The target is a VRR-NUC domain protein, or possibly a single domain of it, and the binder is an antibody Fv.

Target sequence: MAAQISALISEARLQQDIFTKHWNCYPDERKLLFSVNNNSHNKVKGAMMKSIGVVSGVSDLIYLNPRTVKPQFIELKIESGTQQDHQKDWQQLIESIGFDYYIARSVEDFNEITGLNIK

Starting design: VH: EVQLVESGGGLVQPGGSLKLSCAASGFTFKLHQLHWVRQASGKGLEWVGRIRNKFNGGATAYAASMRGRLTISRDDSKNTAFLQMNSLKSDDTAMYYCVILLQLGIGQWGQGTLVTVSS VL: DIVMTQSPLSLSVTPGEPASISCRSSQSLELFDGYHLLEWYLQKPGQSPQPLIYLASNRVSGVPDRFSGSGSGTDFTLKIIRVEAEDAGTYYCMQKLSAPRTFGQGTRLEIK

The predicted pose of the binder on its target:
């Protein structure tokens, strides 16, 4: 329980770091990187989120890569973090039809995945 | 433009070993998973195994008939994947293909490399 | 391992007539919410397999609409409404729900 909460905070810091650096380094691409709201905390709240189109397991970030003209779905995890079952299921679905899914654990991973150089 | 070229096939005696290579070009190899599929002459298709990209843990998986005898690896700096086969049997005689999925429903296959296991 | 069983293993069809190929899996191919990770391929002589159907029922872009896939759970069917000469070859189903991925034995379609 405490370790899961600590992982969420650390992943949020990684996400913020990546997004802020991208925003600052690539002003012409600001609309091409965005987060997906995946903020369900209980069964009742989860059911309401589904009713408005929230899909369980979608990656934290989507990057619309203009060099390949393909979306990249980028999940963020800290070094010790693992995927949840819903994330694995969603990854398997989208990969089965040809979309790309990646786990980034650092800004360096993000740059290698996207071909960018955010600092 | 996209090319996959298998090599390293040939004649080998039962119990022998062989290492196949798959050289890739025309796309960002390090971001893709790669599969090996084989087909014996006049027979059906058999999935052999695959290796994920490093942003999905570089995880391998193998067909049950080949488990314990195979190692799939990759060198992303050389855009090359490998299939190490040991303890070869006569029923391992087949054309071996490397395969990736670049687009929805369109897999990219190499030309194949023939492995013949015979005394 | 998930075993994939096709029937028939061989089929001879007059041009313009329908064809139907069955594929049964040893366990359900549902990932979640009705998504079945079952694909159909056609391999023409001397060629690499080409995809026809993904997620059990979706035609790959460029595949003629005379091809259709259906089924759920463990039972899947590929149908060709009006067979044409270019449809000759060997048809495979494949599951990608779990490793190892497995193919059916193949169904050879001949055109008479």
């Amino acid at each position: 329980m405490a370790a899961q909460i600590s992982a969420l905070i650390s992943e949020a810091r990684l996400q913020q770091d990546i997004f802020t650096k991208h925003w600052n380094c690539y002003p012409d691409e600001r609309k091409l990187l965005f987060s997906v709201n995946n903020n369900s905390h209980n069964k009742v709240k989860g059911a309401m989120m589904k009713s408005i189109g929230v899909v369980s397991g979608v990656s934290d970030l989507i990057y619309l890569n203009p060099r390949t003209v393909k979306p990249q779905f980028i999940e963020l995890k800290i070094e010790s973090g693992t995927q949840q079952d819903h994330q694995k299921d969603w990854q398997q679905l989208i990969e089965s039809i040809g979309f790309d899914y990646y786990i980034a654990r650092s800004v360096e991973d993000f740059n290698e995945i996207t071909g960018l150089n955010i600092k | 433009e996209v090319q996959l070229v298998e090599s390293g096939g040939g004649l080998v005696q039962p119990g022998g070993s062989l290492k196949l290579s798959c050289a890739a070009s025309g796309f960002t190899f390090k971001l893709h998973q790669l599969h090996w599929v084989r087909q014996a002459s006049g027979k059906g298709l058999e999935w052999v195994g695959r290796i994920r990209n490093k942003f999905n843990g570089g995880a391998t998986a193998y067909a049950a008939s080949m488990r314990g005898r195979l190692t799939i690896s990759r060198d992303d700096s050389k855009n090359t994947a490998f299939l190490q086969m040991n303890s070869l049997k006569s029923d391992d005689t087949a054309m071996y293909y490397c395969v990736i999925l670049l687009q929805l429903g369109i897999g990219q296959w190499g030309q194949g490399t023939l492995v013949t296991v015979s005394s | 391992d998930i075993v994939m069983t096709q029937s028939p293993l061989s089929l001879s069809v007059t041009p313009g007539e329908p064809a139907s190929i069955s594929c049964r899996s040893s366990q359900s191919l549902e990932l979640f919410d009705g998504y079945h990770l079952l694909e159909w391929y056609l391999q023409k002589p001397g060629q690499s397999p080409q995809p026809l159907i993904y997620l059990a029922s979706n035609r790959v872009s460029g595949v003629p609409d005379r091809f259709s896939g259906s089924g759920s759970g463990t039972d899947f069917t590929l149908k060709i409404i009006r067979v044409e000469a270019e449809d000759a070859g060997t048809y495979y189903c494949m599951q990608k729900l779990s490793a190892p991925r497995t193919f059916g034995q193949g169904t050879r379609l001949e055109i008479k």

The site comprises a helical stretch (Q91 to I97), the loop residue G98, a strand (Y101 to I103) and another helix (D109, E112, I113). Binder residues are labelled VH or VL and numbered sequentially along each chain. Unlabelled residues belong to the target.

All structures and binding changes here are computed, and none is confirmed by measurement. Each design is built on and compared with the reference, the best design so far, and its replacements are carried forward only if predicted binding improves.

Problem. If VH K30R, VH N53D and VL F32S were adopted, would they be worth keeping for binding purposes?

Solution. Yes, predicted binding improves, and this design becomes the reference. In CDR-H1, VH R30 trades the lysine's salt bridge with E112 for a hydrogen bond to that residue's backbone. VH D53 in CDR-H2 packs against Y102 as the asparagine does. In CDR-L1, serine gives up the phenylalanine's contacts with D89 and L93. These changes do not obviously explain the gain, and no single one can be credited.

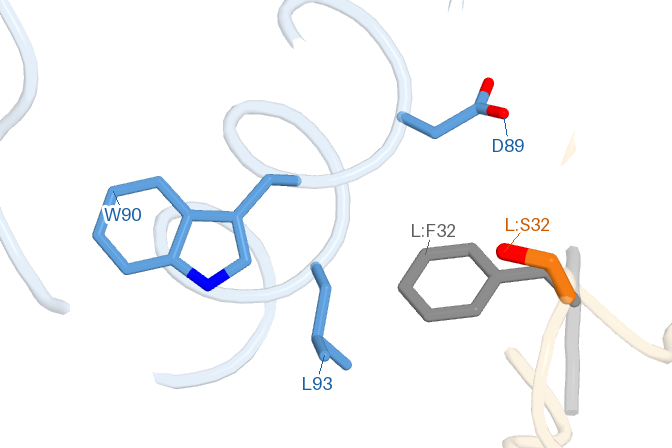
VL F32S near D89, W90 and L93, with the old side chain gray, the new one orange and the target's residues blue. Each close-up shows one of several predicted models, with close polar atoms joined by dashes; the text counts only contacts that most of the models share.

Problem. True or false: compared with the reference, VH L102Y, VL S32R and VL L55V change binding very little.

Solution. True, according to the prediction. VL R32 gains a salt bridge with D89, and valine in CDR-L2 preserves the leucine's packing against I97. In CDR-H3, VH Y102 loses the leucine's faint contact with G98, and VH L104 loses its backbone hydrogen bond with I97. Gains and losses may cancel.

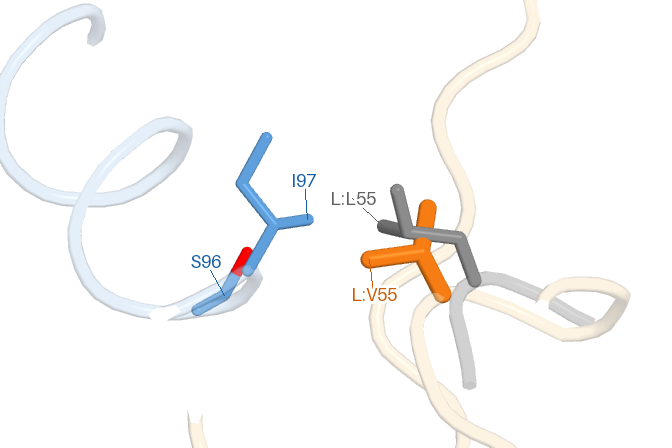
VL L55V beside S96 and I97.

Problem. What is the expected affinity change for the VL Y35F variant?

Solution. None to speak of is predicted. Either ring at this CDR-L1 position rests against L93, which suggests that the hydrophobic contact needs no help from the tyrosine hydroxyl.

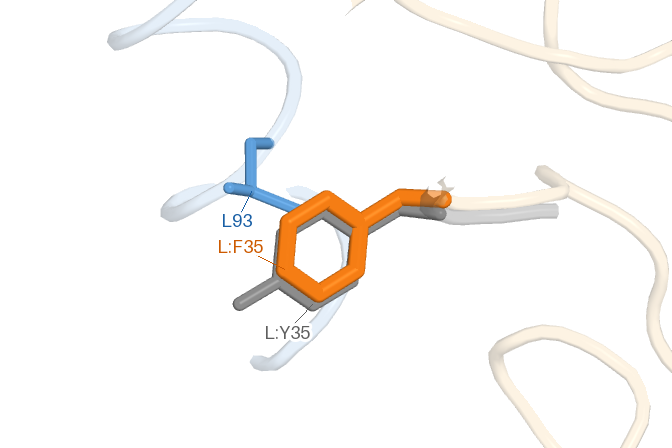
VL Y35F beside L93.

Problem. Can you tell whether VH L31P, VH K54R and VL Y54W damage the interface?

Solution. Yes, predicted binding suffers greatly, and no reliable pose emerges. In the reference, VH L31 packs against Y102 and hydrogen-bonds to it through its backbone, VH K54 pairs with E112, and framework residue VL Y54 touches I97. Proline lacks an amide hydrogen and restricts the backbone, making it a plausible but unproven culprit.

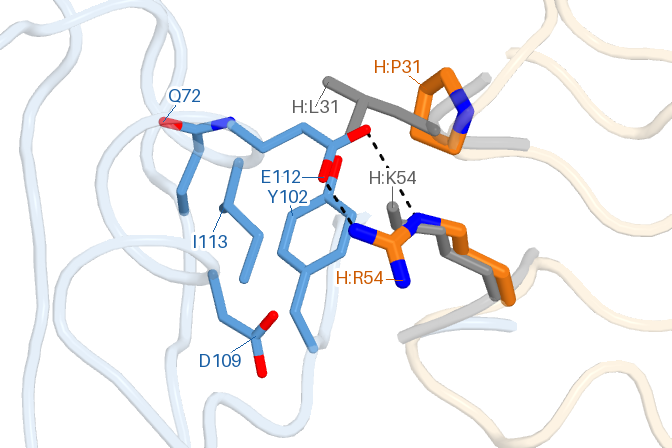
VH L31P and VH K54R near Y102, D109, E112 and I113.

Problem. Would VL L97N be worth keeping for binding purposes?

Solution. Not especially; computed binding barely changes. This CDR-L3 residue hydrogen-bonds to Q92 through its backbone both before and after, which probably explains why a polar side chain serves as well as a hydrophobic one.

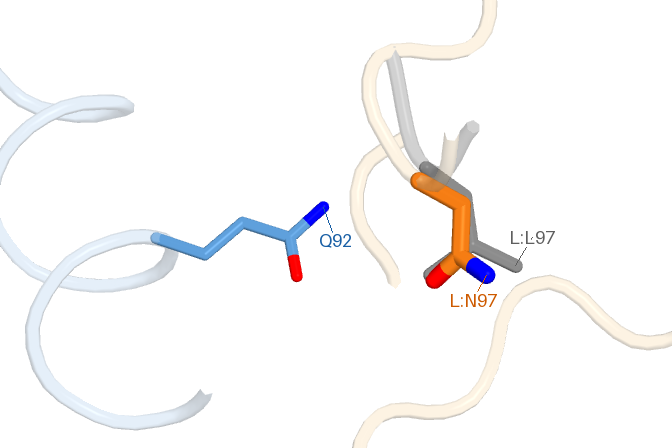
VL L97N beside Q92.

Problem. True or false: VH D53Y, VL L31V and VL S32D change binding very little.

Solution. False; predicted binding deteriorates sharply, leaving the pose uncertain. Tyrosine may be too large where VH D53 meets Y102, and valine may be too short to reproduce the packing of VL L31 on Q92 and L93. VL S32 has no steady contact, but aspartate there could repel D89. These possibilities cannot be separated.

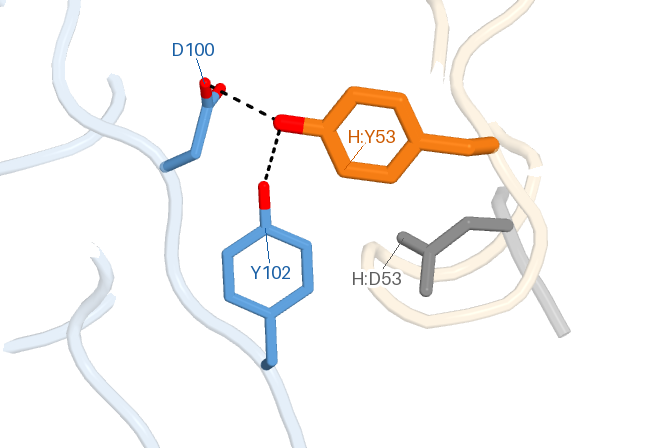
VH D53Y near D100 and Y102.

Problem. What affinity change is expected from VH Q103G, VH L104A and VL D33G?

Solution. An increase is predicted, making this the new reference. VH G103 still grazes K70 and G98 but loses the glutamine's faint contact with I97. VH A104 only brushes I97 and G98, without the leucine's backbone hydrogen bond to I97. Neither residue at VL 33 makes steady contact.

Elsewhere, VL Y35 gains I97 and VL L37 shifts from Q92 to S96, while VL K96 loses its packing on S96 and VL L97 its bond to Q92. Smaller side chains may let the loops settle differently against the helix, but the gain belongs to the group.

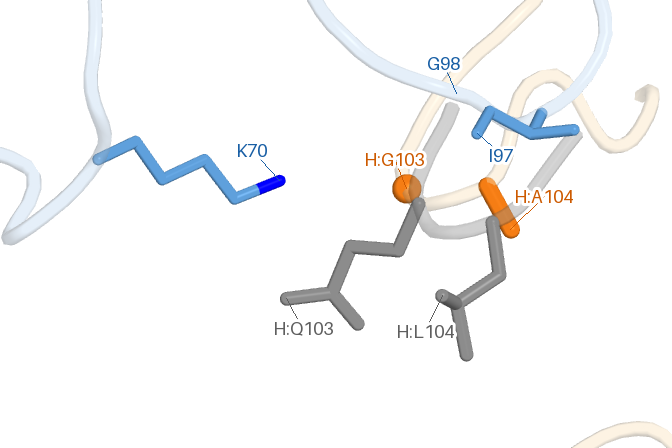
VH L104A and VH Q103G near K70, I97 and G98.

Problem. Do VH R52Q, VH N56D and VL K96I damage the interface?

Solution. Yes, modelled binding suffers severely, and the antibody cannot be placed with confidence. Glutamine cannot reproduce the salt bridge from VH R52 to E95. VH N56 hydrogen-bonds to Q91 and the Y101 backbone, whereas aspartate has no side-chain donor and brings negative charge near E95. VL K96 touches S96 only lightly in this reference, so the CDR-H2 changes seem the likelier cause.

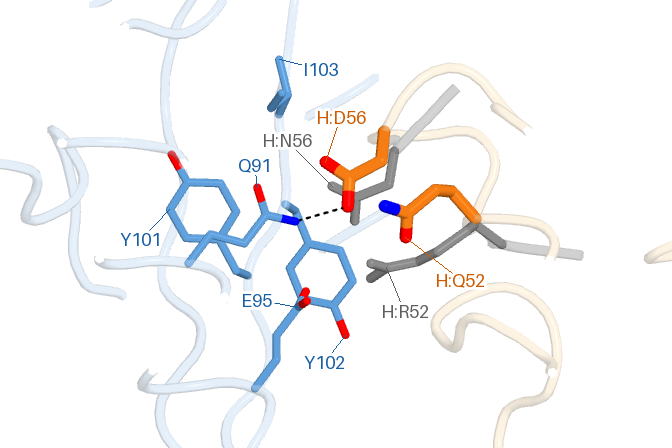
VH N56D and VH R52Q near Q91, E95 and Y101.

Problem. If VH R30K, VH D53N and VL L31Y were adopted, would they be worth keeping?

Solution. No, predicted binding declines. VH K30 restores the salt bridge with E112 in place of the bond to its backbone, and VH N53 still lies against Y102. VL Y31 keeps the leucine's contact with L93, adds Q92 and hydrogen-bonds to the D89 backbone. The added contacts do not explain the decline, which could come from the tyrosine or either VH reversion.

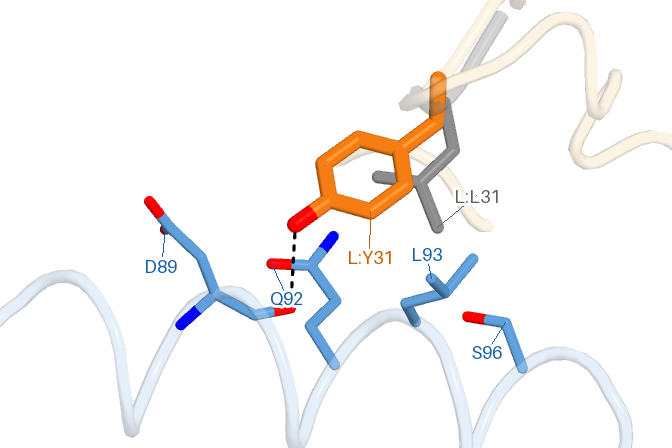
VL L31Y near D89, Q92, L93 and S96.

Problem. True or false: VL L37K changes binding very little.

Solution. False; computed binding deteriorates. Both side chains at this CDR-L1 position pack against S96, but lysine finds no salt bridge. The cost may come from partly burying an unpaired charge.

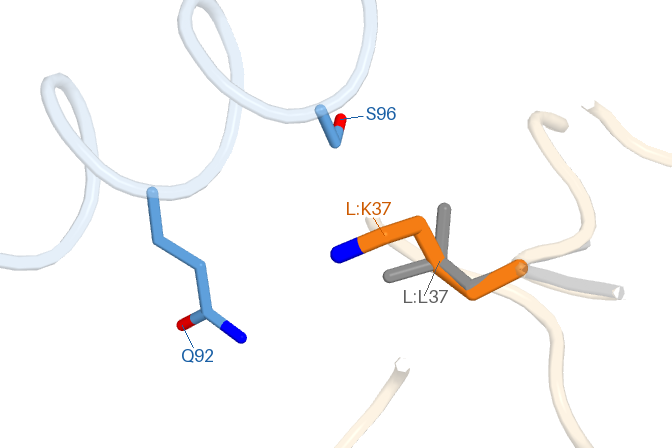
VL L37K near Q92 and S96.

Problem. What is the expected affinity change for VH R52Q alone?

Solution. A decrease is predicted. The shorter, neutral glutamine loses the salt bridge with E95 and finds no steady partner, although VL L97 regains its backbone bond to Q92. The charge pair therefore appears valuable. The decline is milder than when VH N56D and VL K96I accompany it, suggesting that one or both add harm.

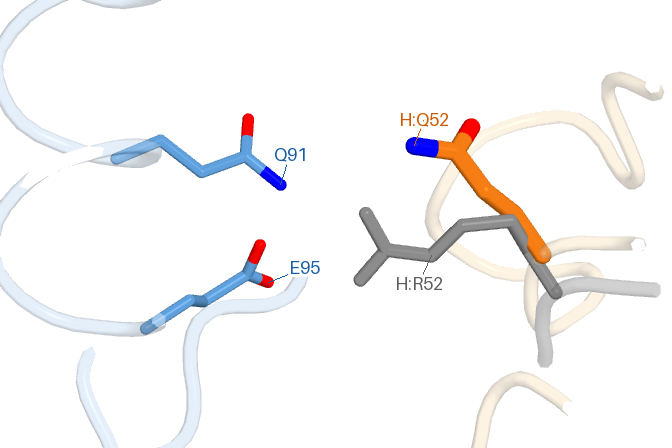
VH R52Q near Q91 and E95.

Problem. Would you be able to tell me whether VH G105V damages the interface?

Solution. No, it is predicted to benefit binding, and it joins the reference. The glycine grazes G98, while valine makes no steady target contact. However, VL K96 regains its packing on S96 and VL L97 its backbone bond to Q92. The effect seems indirect: valine may restrain CDR-H3 or adjust how it sits against VL.

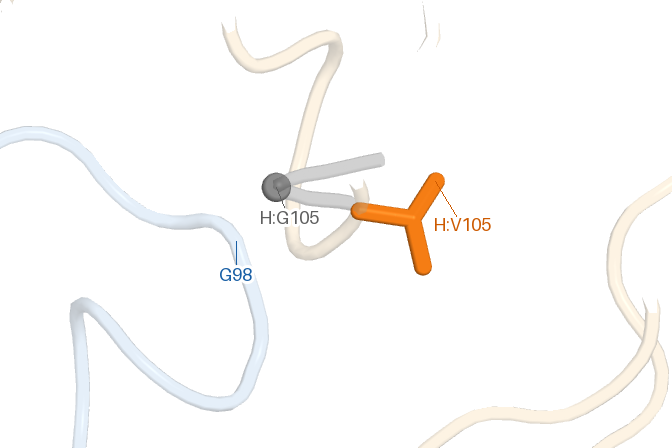
VH G105V near G98.

Problem. Would VH K54Y, VH F55N and VL L31W be worth adopting?

Solution. No, predicted binding declines steeply, with no dependable pose. In the reference, VH F55 packs against Y102, D109, E112 and I113 and forms a backbone hydrogen bond with I103. A small, polar asparagine is unlikely to fill that space. Tyrosine also removes the charge that pairs VH K54 with E112, and tryptophan may crowd Q92 and L93 where VL L31 sits.

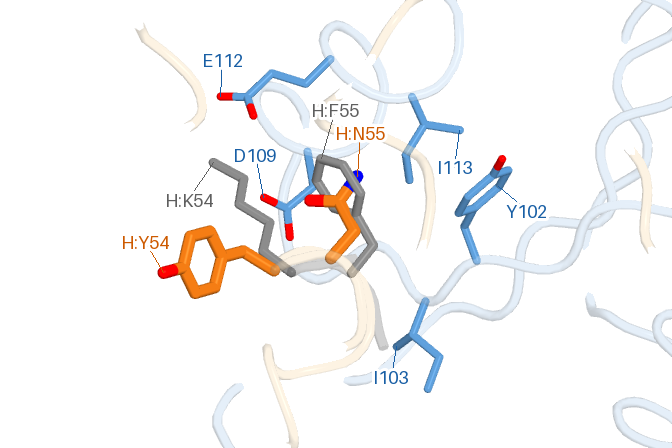
VH F55N and VH K54Y, laid onto the reference pose, near Y102, I103, D109, E112 and I113.

Problem. True or false: VH F55W, VH N56L and VL L37S change binding very little.

Solution. False; modelled binding deteriorates greatly, and the pose is again unresolved. Tryptophan may be too bulky for the phenylalanine's place between strand and helix. Leucine cannot make the asparagine's side-chain hydrogen bonds at Q91 and Y101, and serine offers S96 less packing surface than VL L37 does. Any of these could contribute.

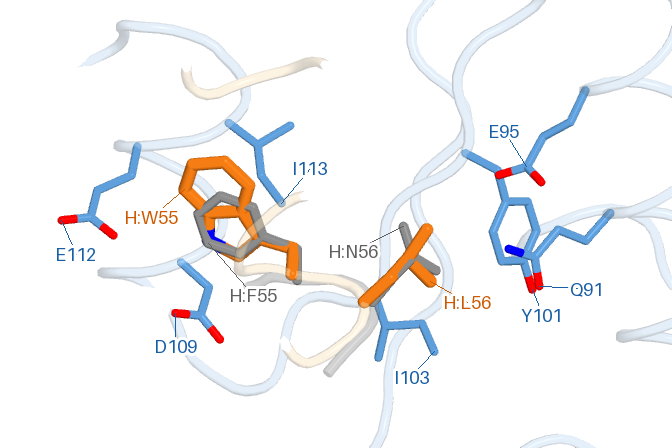
VH F55W and VH N56L near Q91, Y101, I103, E112 and I113.

Problem. What is the expected affinity change for the VH F55L variant?

Solution. A large decrease is predicted. Leucine still touches Y102, D109 and I113, but loses E112 and the backbone bond with I103. The neighbouring VH K54 loses its salt bridge with E112, and several VL contacts rearrange. Hydrophobicity alone seems insufficient: the size and flat shape of the phenyl ring probably hold CDR-H2 in position.

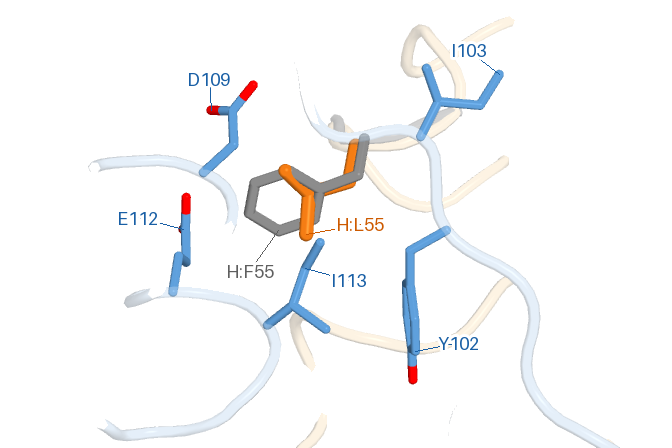
VH F55L among Y102, I103, D109, E112 and I113.

Problem. Do VH K54Y, VL L31Y and VL L37Y damage the interface?

Solution. Yes, computed binding suffers badly. VH Y54 loses the salt bridge with E112 and merely brushes D109, while VH R30 switches from packing and backbone bonding at E112 to a salt bridge. VL Y31 keeps Q92 but exchanges L93 for packing and a hydrogen bond at D89. VL Y37 adds Q92 to its S96 contact, and VL Y35 loses I97. The new contacts apparently cannot offset the losses, though no replacement is isolated.

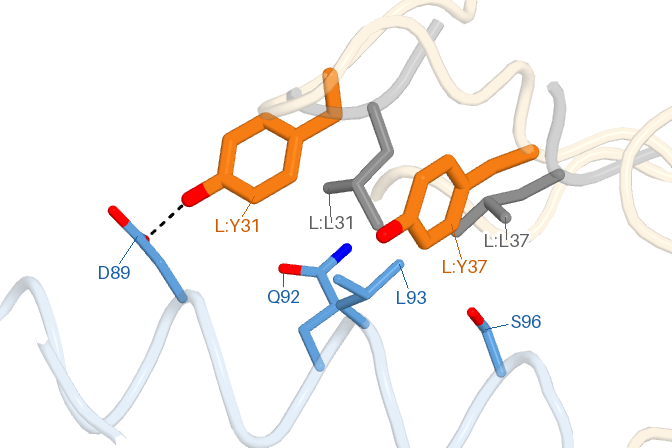
VL L31Y and VL L37Y near D89, Q92, L93 and S96.

Problem. If VH L31F, VL Y54F and VL L55M were adopted, would they be worth keeping?

Solution. No, predicted binding falls sharply. VH F31 retains packing on Y102 and I113 and adds E112, but loses the backbone bond to Y102. VH R30 again trades its bond to the E112 backbone for a salt bridge. I97 loses its packing with VL L55 and VL Y35, as the methionine only skims it and the faint contact at VL 54 moves to S96. Either region could account for the decline.

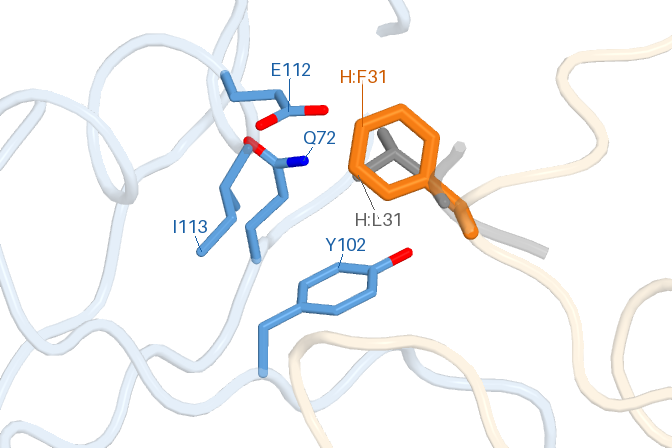
VH L31F near Q72, Y102, E112 and I113.

The best design overall carries VH K30R, N53D, Q103G, L104A and G105V with VL F32S and D33G. It is predicted to bind far better than the starting design, with a confidently modelled interface.

Final design: VH: EVQLVESGGGLVQPGGSLKLSCAASGFTFRLHQLHWVRQASGKGLEWVGRIRDKFNGGATAYAASMRGRLTISRDDSKNTAFLQMNSLKSDDTAMYYCVILLGAVIGQWGQGTLVTVSS VL: DIVMTQSPLSLSVTPGEPASISCRSSQSLELSGGYHLLEWYLQKPGQSPQPLIYLASNRVSGVPDRFSGSGSGTDFTLKIIRVEAEDAGTYYCMQKLSAPRTFGQGTRLEIK

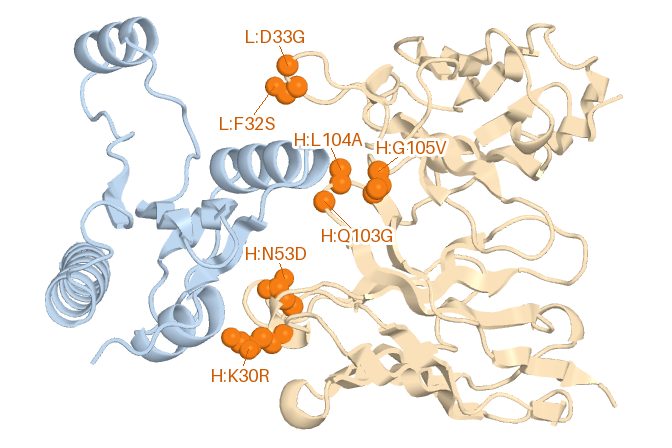
The whole final complex, with the target pale blue, the binder pale orange and side chains that differ from the start as orange spheres.

Against this target, the predictions favor phenylalanine at VH 55, seated among Y102, D109, E112 and I113, and arginine at VH 52 to pair with E95. They also favor keeping VH K54 for E112, VH N56 for Q91 and Y101, and VH L31 for Y102 and I113, although those positions are varied only in combination.

Along the helix from Q92 to I97, the modelled preference is for uncharged packing: leucine at VL 31 and 37, an aromatic ring at VL 35, and an aliphatic side chain at VL 55. VL 97 binds through its backbone and tolerates asparagine. In CDR-H3, valine is favored at VH 105, with small residues at VH 103 and 104 supported only as part of a group.

The predictions argue against leucine at VH 55, glutamine at VH 52 and lysine at VL 37. Designs that replace VH L31 or put larger aromatic residues at VL 31 also score poorly in predicted binding, so extra bulk or an added contact is no reason by itself to accept a replacement.